# A minibinder against ribonuclease H from Araneus ventricosus

Target, ribonuclease H (possibly one domain of it): MKATDWSIHPSEHLKSNQISFEDGEAYIARKDIINIFTDGSKTEHGVGAAFYVSTNDIWAYQWSAKLNDNNTVFQAELTALYEAVIYASHQPNHNTSKIHVDSRASIMVSSNSKSTNETPRKIFKILLTNPRIKVSWVKAHAGNIGNERADQLAKDATQHGNPIHILSFLNRT

Starting minibinder, 68 residues: QFEFDFSPEEFNDFVNKMSEESLKKFAKEMLDFIDTGDEKEQRKALGIFLYLIQHNRRMRNFLKKLLS

Predicted structure:
């Protein structure tokens, strides 16, 4: 890869560029498509993660959890995505699951310190063996109620959510 | 406002033109970056890999081997 405007990590030359996975992956309200909307939130009350599931524009499932206060918004978003991918992996094989990650930037400044995180590798392993699970980054739209519900669930979880360790225990299968 | 840095088409085309040796090196470097980069760069690398896993057979095949 050359050291040019779009080299391996050229954020300054491609800033404002958004990666869209939406070539044929737009939100679809069909009963054979499971739409999952993820969000993470950090407030003065803590850190929360959530996802909201709809099929044919009808609520099917939701999940939320309170995380440790030391987690960042990115770690919360990643946790919500991981839990959504696990949920999707348990759905019937003939269903396509579309996981919509809200591309809205948090107003909070991201940490600049480096960290180690194994959650992305766990997500990749599940996706590589479950091609029926699709992930997309989409801009929030005024008519996209699923993103708004996931956002509200994540914010509510910062104060009222069950700790994630308890939810993992209760949801074992 | 959060943005991913690269167009998916640019990276898909780049991956398809790489030699197998270069593709393996690229995949290993990006995984290492995800493991140890700062969160802004981790978020960008995650988006790129999520796209390539879903849309690029060469990358999927290499990642299956690397992560097995």
């Amino acid at each position: 890869m050359k050291a040019t405007d779009w080299s391996i990590h050229p954020s300054e030359h491609l800033k404002s560029n958004q990666i869209s996975f939406e070539d044929g992956e737009a939100y679809i309200a069909r009963k054979d498509i499971i739409n999952i909307f993820t969000d993470g939130s950090k407030t003065e009350h803590g850190v929360g993660a959530a996802f909201y599931v709809s099929t044919n524009d009808i609520w099917a499932y939701q999940w939320s959890a309170k995380l440790n206060d030391n987690n960042t918004v990115f770690q919360a978003e990643l946790t919500a995505l991981y839990e959504a991918v696990i949920y999707a992996s348990h759905q019937p094989n003939h269903n396509t699951s579309k996981i919509h990650v809200d591309s809205r930037a948090s107003i909070m400044v991201s940490s600049n310190s480096k960290s180690t995180n194994e959650t992305p590798r766990k997500i990749f392993k599940i996706l590589l063996t479950n091609p029926r699970i699709k992930v997309s980054w989409v801009k929030a739209h005024a008519g996209n109620i699923g993103n708004e519900r996931a956002d509200q669930l994540a914010k509510d979880a910062t104060q009222h959510g069950n700790p994630i360790h308890i939810l993992s225990f209760l949801n074992r299968t | 406002q959060f943005e991913f840095d690269f167009s998916p088409e640019e990276f898909n085309d780049f991956v398809n033109k790489m030699s197998e040796e270069s593709l393996k090196k690229f995949a290993k470097e990006m995984l290492d970056f995800i493991d140890t980069g700062d969160e802004k760069e981790q978020r960008k690398a995650l988006g790129i890999f999520l796209y390539l896993i879903q849309h690029n057979r060469r990358m999927r095949n290499f990642l299956k081997k690397l992560l097995s």

The site had a hydrophobic stretch formed by target Phe74, Phe124, Leu128 and Trp137, along with a charged residue, Arg121, and a second patch at Ile19 and Phe21. In the starting design, binder helix 3 made the most contacts, supported by helices 2 and 4. All structures and outcomes here were computed from models of the interface, and none was measured.

Every change was made in the binder, and each mutant was built on the best design so far and compared with it.

## Helices 2 and 3 at target Arg121 and Phe124

Asp35Leu came out far behind the starting design in the prediction. Binder Asp35, in helix 2, had formed a salt bridge with target Arg121, and the mutant could not be placed on the target with confidence. Leucine is similar in shape but uncharged, so the missing ion pair was a likely cause.

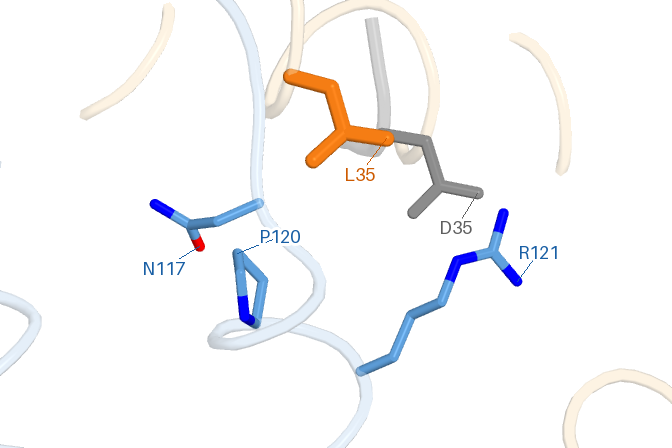
Asp35Leu near target Asn117, Pro120 and Arg121, with the old side chain in gray, the new one in orange and target residues in blue. The close-ups each come from a single predicted structure, whose polar contacts are dashed; only those that persist from model to model count as bonds in the text.

Glu3Ser + Glu10Tyr + Leu50Trp also fell far behind, with no reliable model of the complex. Binder Glu3 had only grazed the target and Glu10 had no lasting contact, whereas Leu50 in helix 3 lay against target Phe124 and Trp137. Tryptophan may have been too bulky there, but it was not tested alone.

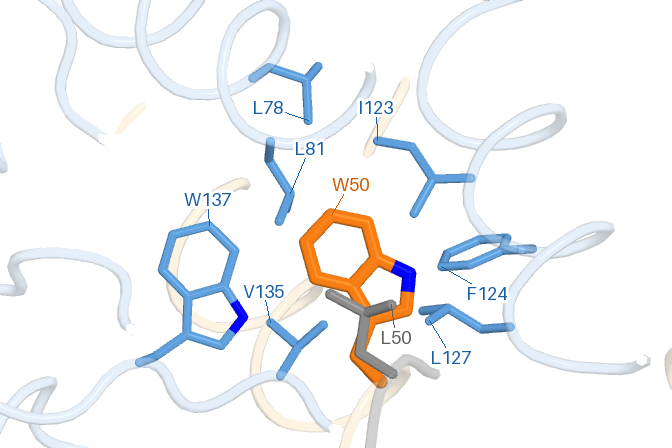
Leu50Trp among target Leu78, Leu81, Ile123, Phe124, Leu127, Val135 and Trp137.

The prediction put Gln42Asn far behind. From helix 3, binder Gln42 had rested on target Phe74 and hydrogen-bonded to the backbone of target Ser115; the mutant found no convincing position. Asparagine keeps the amide but is one carbon shorter, which suggested that reach mattered here.

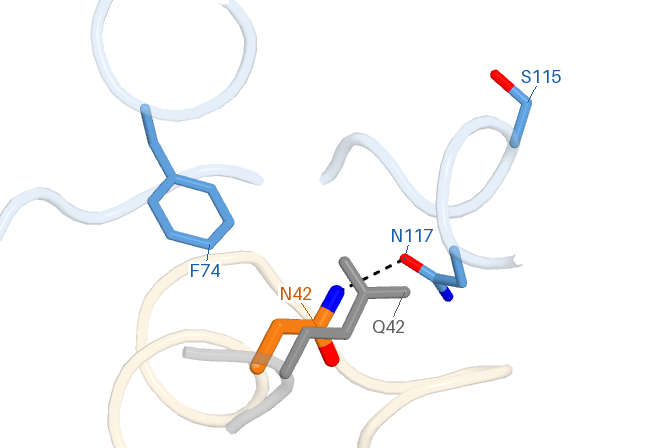
Gln42Asn beside target Phe74, Ser115 and Asn117.

Asp35Thr + Leu50Phe + Ile53Trp came out far behind, and its placement was uncertain. It removed the charge paired with target Arg121 and enlarged two helix 3 residues, Leu50 against target Phe124 and Trp137, and Ile53 against target Phe124 and Leu128. Lost charge, crowding or both could have been responsible.

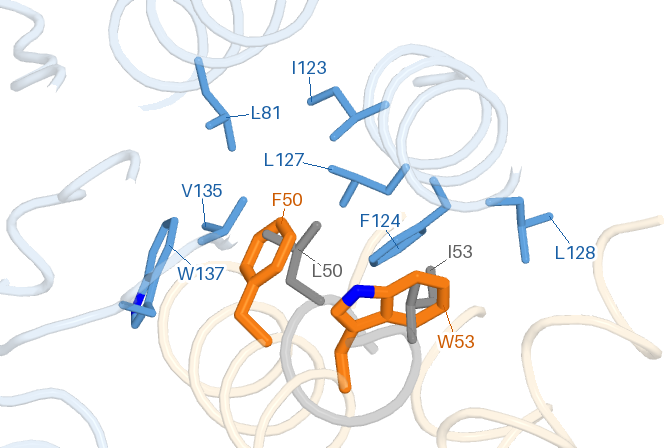
Leu50Phe and Ile53Trp with target residues including Phe124, Leu127, Leu128 and Trp137.

## The amino-terminal segment and the start of helix 3

Pro8Glu finished behind the starting design in the prediction. The proline, in helix 1, had no stable contact, while the glutamate lay against target Ile19. That added contact did not explain the setback, though proline's rigidity may have helped shape the start of the helix.

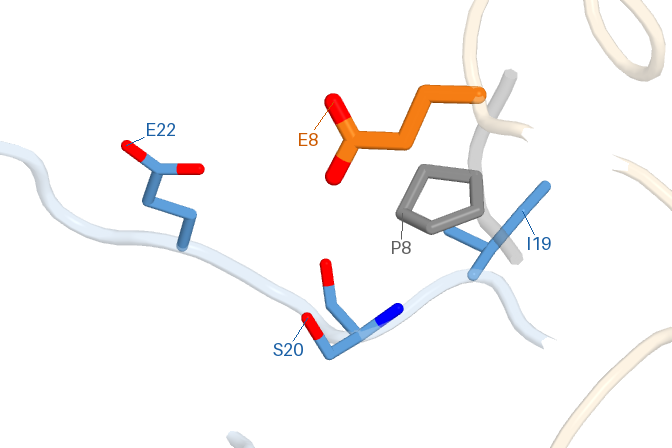
Pro8Glu near target Ile19, Ser20 and Glu22, with the old binder laid onto the new pose.

Phe4His + Gly37Thr + Lys44Gln came out behind as well. Binder Phe4 had packed against target Ile19, but the more polar histidine only brushed target His13. Gln44 kept just a trace of the lysine's contact with target Ser11, and loop position 37 stayed marginal. Elsewhere, binder Asp32 gained a salt bridge to target Arg121 and binder Arg43 met target Trp137, apparently too little to offset the lost packing.

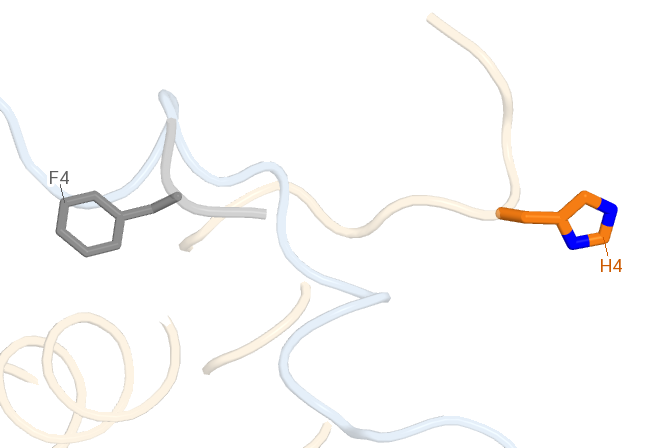
Phe4His, with the old binder laid onto the new pose and no target residue close enough to draw.

With Pro8Ala + Leu31Ala + Lys44Glu, the design dropped far behind and yielded no dependable complex. Alanine cut back binder Leu31, which had leaned from helix 2 on target Arg121 and Phe124. Glutamate reversed the charge next to target Ser11, and the helix 1 proline was gone again. These effects could not be separated.

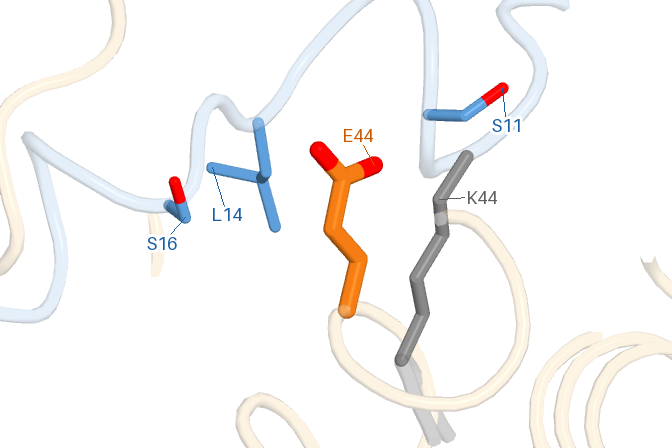
Lys44Glu beside target Ser11, Leu14 and Ser16.

Asp35Asn + Glu41Pro + Phe49Leu was behind in the prediction. Binder Asn35 gave up the salt bridge for glancing contacts with target Ser115, Asn117 and Pro120. In helix 3, Leu49 still met target Phe124, while Pro41 lost the glutamate's faint contact with target His9. The binder shifted and picked up contacts at target Pro10 and Ser11. The lost charge was a plausible cost, as was proline within a helix.

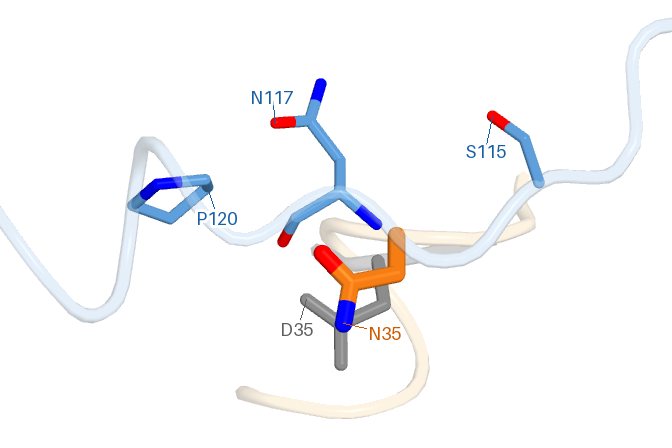
Asp35Asn near target Ser115, Asn117 and Pro120, with the old binder laid onto the new pose.

Glu39Pro also came out behind. At the start of helix 3, the glutamate had hydrogen-bonded to target Thr72 and packed against both it and target Phe74. Proline, unable to make that bond, only skimmed target Met108 and Ser110. The binder moved, gaining contacts with target Trp6, Leu78 and Trp137 but losing the one between its Tyr51 and target Phe21.

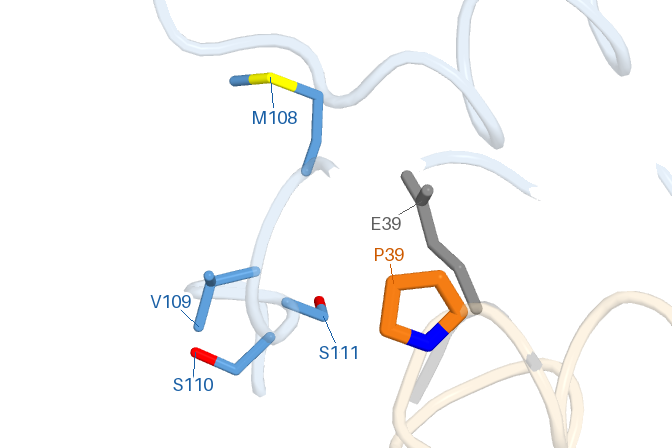
Glu39Pro near target Met108, Val109, Ser110 and Ser111, with the old binder laid onto the new pose.

Phe6Met came out about level, so the starting design stayed in place. The loop phenylalanine had lightly touched target Leu14 and Ile19, and methionine settled against target His13 instead. Binder Leu31 meanwhile lost its packing with target Phe124, perhaps cancelling any gain.

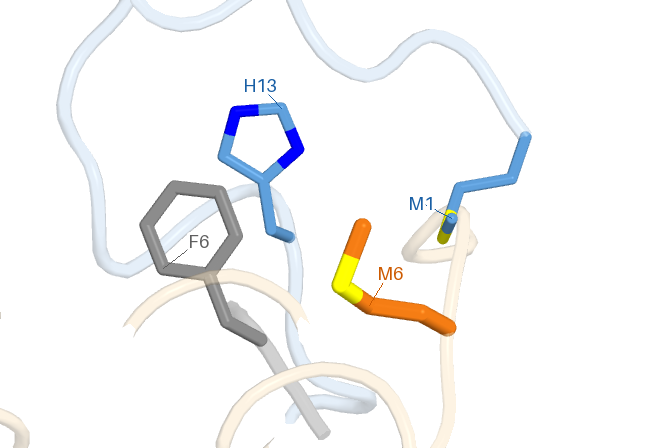
Phe6Met near target Met1 and His13, with the old binder laid onto the new pose.

## Helix 3 and the turn from helix 2

Gly47Glu came out ahead in the prediction and became the best design so far. The glycine, midway along helix 3, had scarcely reached target Ile19, Phe21 and Trp137, whereas glutamate packed against that tryptophan. The binder shifted, and its Phe33 left target His9. Glutamate's methylene groups probably filled space beside the ring, and replacing glycine may also have steadied the helix.

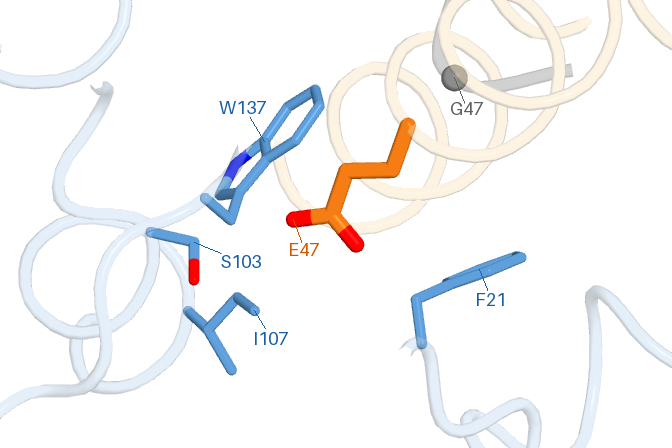
Gly47Glu among target Phe21, Ser103, Ile107 and Trp137.

Asp35Asn, made alone on the Glu47 design, landed far behind it. The salt bridge to target Arg121 gave way to a hydrogen bond with the backbone of target Asn117. As the binder moved, its Glu39 traded packing on target Thr72 for a bond to the backbone of target Phe74, and its Leu46 reached target Leu78. Since asparagine nearly matches aspartate in size, the result pointed to the negative charge.

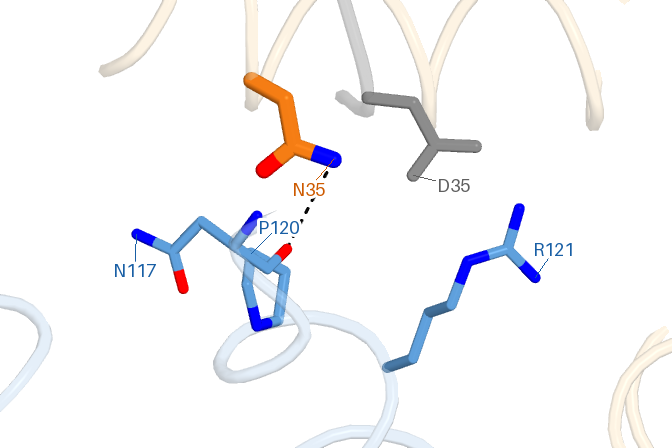
Asp35Asn beside target Asn117, Pro120 and Arg121.

Asp38Thr moved ahead in the prediction and was kept alongside Glu47. In the loop between helices 2 and 3, both side chains lay against target Asn112, so the local contacts offered little explanation. Binder Asp35 now packed against target Arg121 as well as pairing with it, which hinted at a better-seated turn.

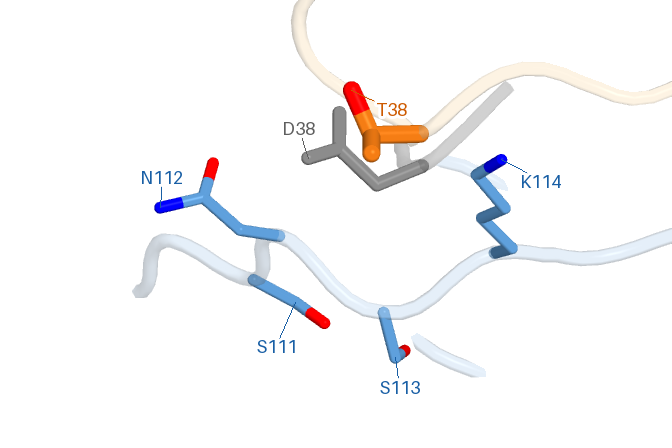
Asp38Thr near target Ser111, Asn112, Ser113 and Lys114.

Asp35Ser came out behind the design carrying Thr38 and Glu47. Serine preserved a backbone-to-backbone hydrogen bond with target Asn117, but offered target Arg121 only a hydrogen bond in place of the salt bridge and packing. The binder shifted, and its Leu31 also left that arginine. A neutral polar group again seemed a poor substitute for the carboxylate.

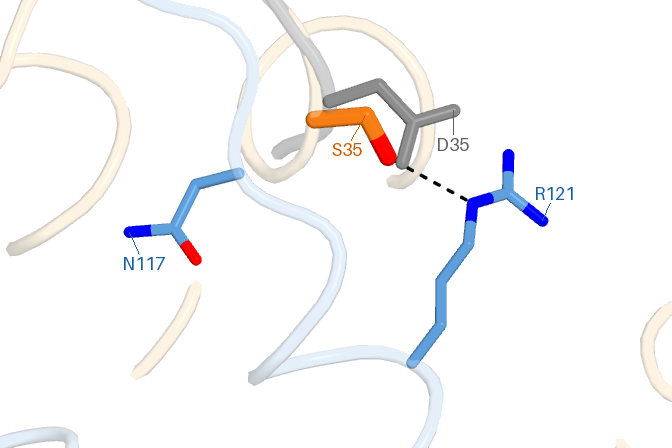
Asp35Ser beside target Asn117 and Arg121.

The prediction placed Thr36Asn + Gln42Glu + Leu50Ile ahead, and all three changes were carried forward. Binder Ile50 kept leucine's contacts with target Phe124 and Trp137 and added target Leu127 and Val135, suggesting that different branching at the same size suited this hydrophobic patch. Binder Glu42 stayed on target Phe74 without the bond to target Ser115, so length may have mattered more there than that bond. Binder Asn36 only grazed target Lys114.

Farther away, binder Phe4 gained target Ser20, and binder Asp5 packed against target Gln18 and bonded to it backbone to backbone. Binder Leu31 lost its packing, and Asp35 its bond to target Asn117. No single change could be given the credit.

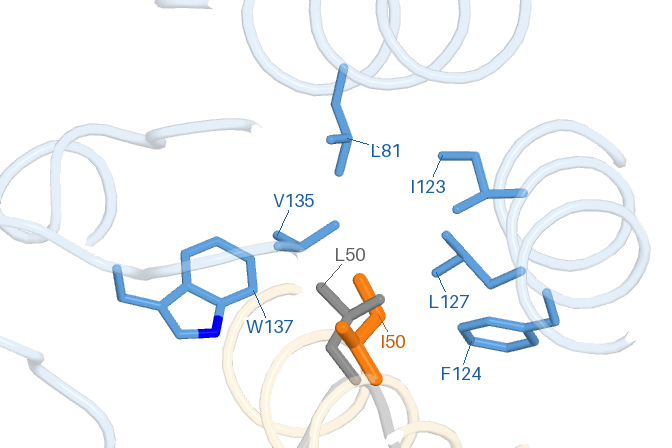
Leu50Ile among target Leu81, Ile123, Phe124, Leu127, Val135 and Trp137.

## The flanks of helices 1, 2 and 3

Asn16Asp ran about even with the best design so far and was not kept. Neither residue at this helix 1 position made a persistent contact, consistent with the added charge having little effect.

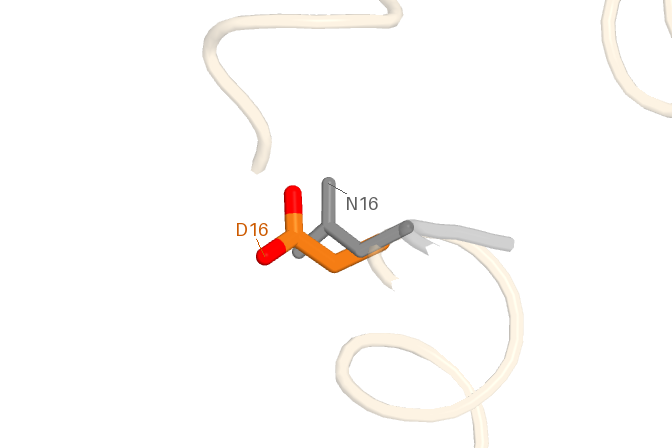
Asn16Asp, with no target residue close enough to draw.

Lys25Glu likewise came out about level and was left out. The lysine in helix 2 had just brushed target His9, and glutamate had no steady partner. Binder Arg43 gained a hydrogen bond to the backbone of target Ser103, without a clear predicted benefit.

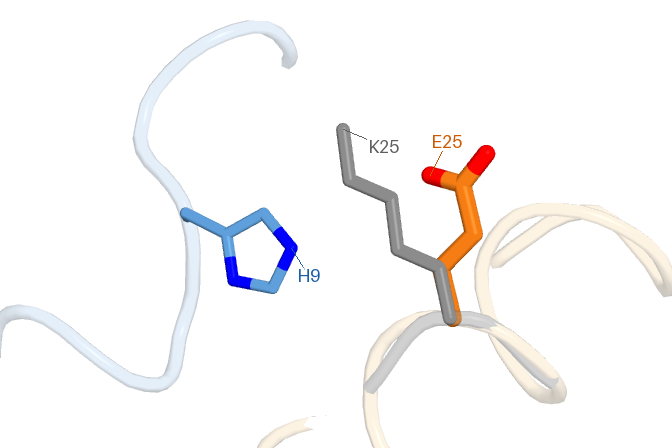
Lys25Glu near target His9.

Ala45Trp ended up behind in the prediction. The alanine in helix 3 had lightly touched target Leu14, yet the much larger tryptophan held no lasting contact. The binder shifted, regaining contacts with target Phe124 and Asn112, while its Phe4 lost target Gln18 and Ser20 and its Asp5 lost the backbone bond to target Gln18. Making room for the ring may have loosened the amino-terminal segment.

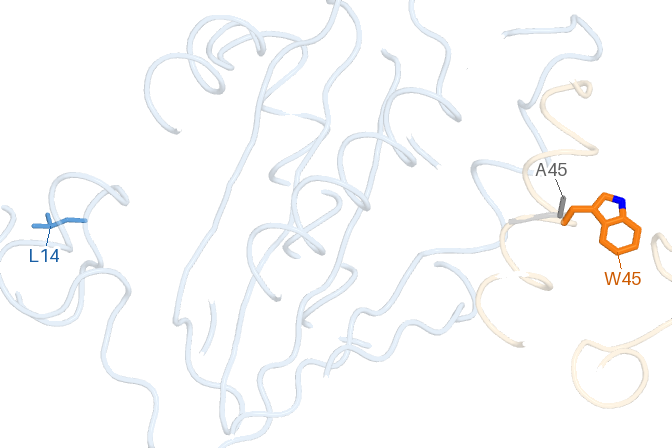
Ala45Trp near target Leu14.

## The whole interface

The best design overall carried Thr36Asn + Asp38Thr + Gln42Glu + Gly47Glu + Leu50Ile. It came out far ahead of the start in the prediction, with a confidently modelled interface.

Final sequence: QFEFDFSPEEFNDFVNKMSEESLKKFAKEMLDFIDNGTEKEERKALEIFIYLIQHNRRMRNFLKKLLS

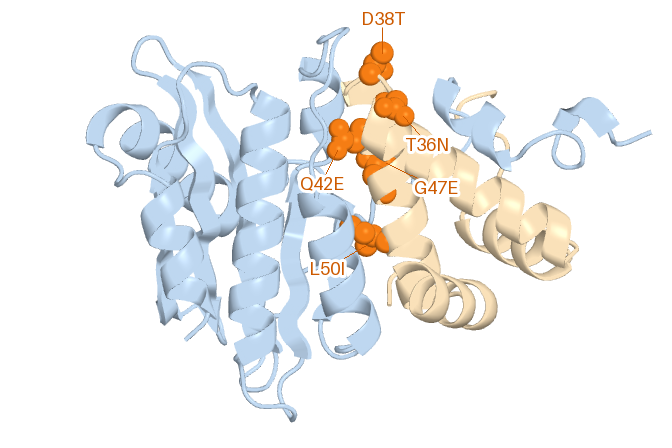
The final complex, with the target in pale blue, the binder in pale orange and side chains that differ from the start as orange spheres.

The predictions favored a hydrophobic binder face over target Phe124, Leu127, Leu128 and Trp137, supplied by Ile34, Leu46, Phe49, Ile50, Ile53, Leu63 and Leu67. A medium-sized aliphatic residue appeared to suit position 50, and glutamate did better than glycine at 47, against target Trp137. Around that face, they favored aspartate at 35 for target Arg121, threonine at 38, glutamate at 39 for target Thr72, and a side chain of glutamine's length at 42 for target Phe74. Binder Phe4, Asp5 and Phe6 added packing and backbone hydrogen bonds around target Gln18 and Ile19.

The predictions went against removing the charge at binder position 35, shortening 42, replacing Pro8, and placing proline at 39 or tryptophan at 45. Large aromatics at 50 and 53 and replacements of Lys44 also looked unfavorable, although they were tried only alongside other changes.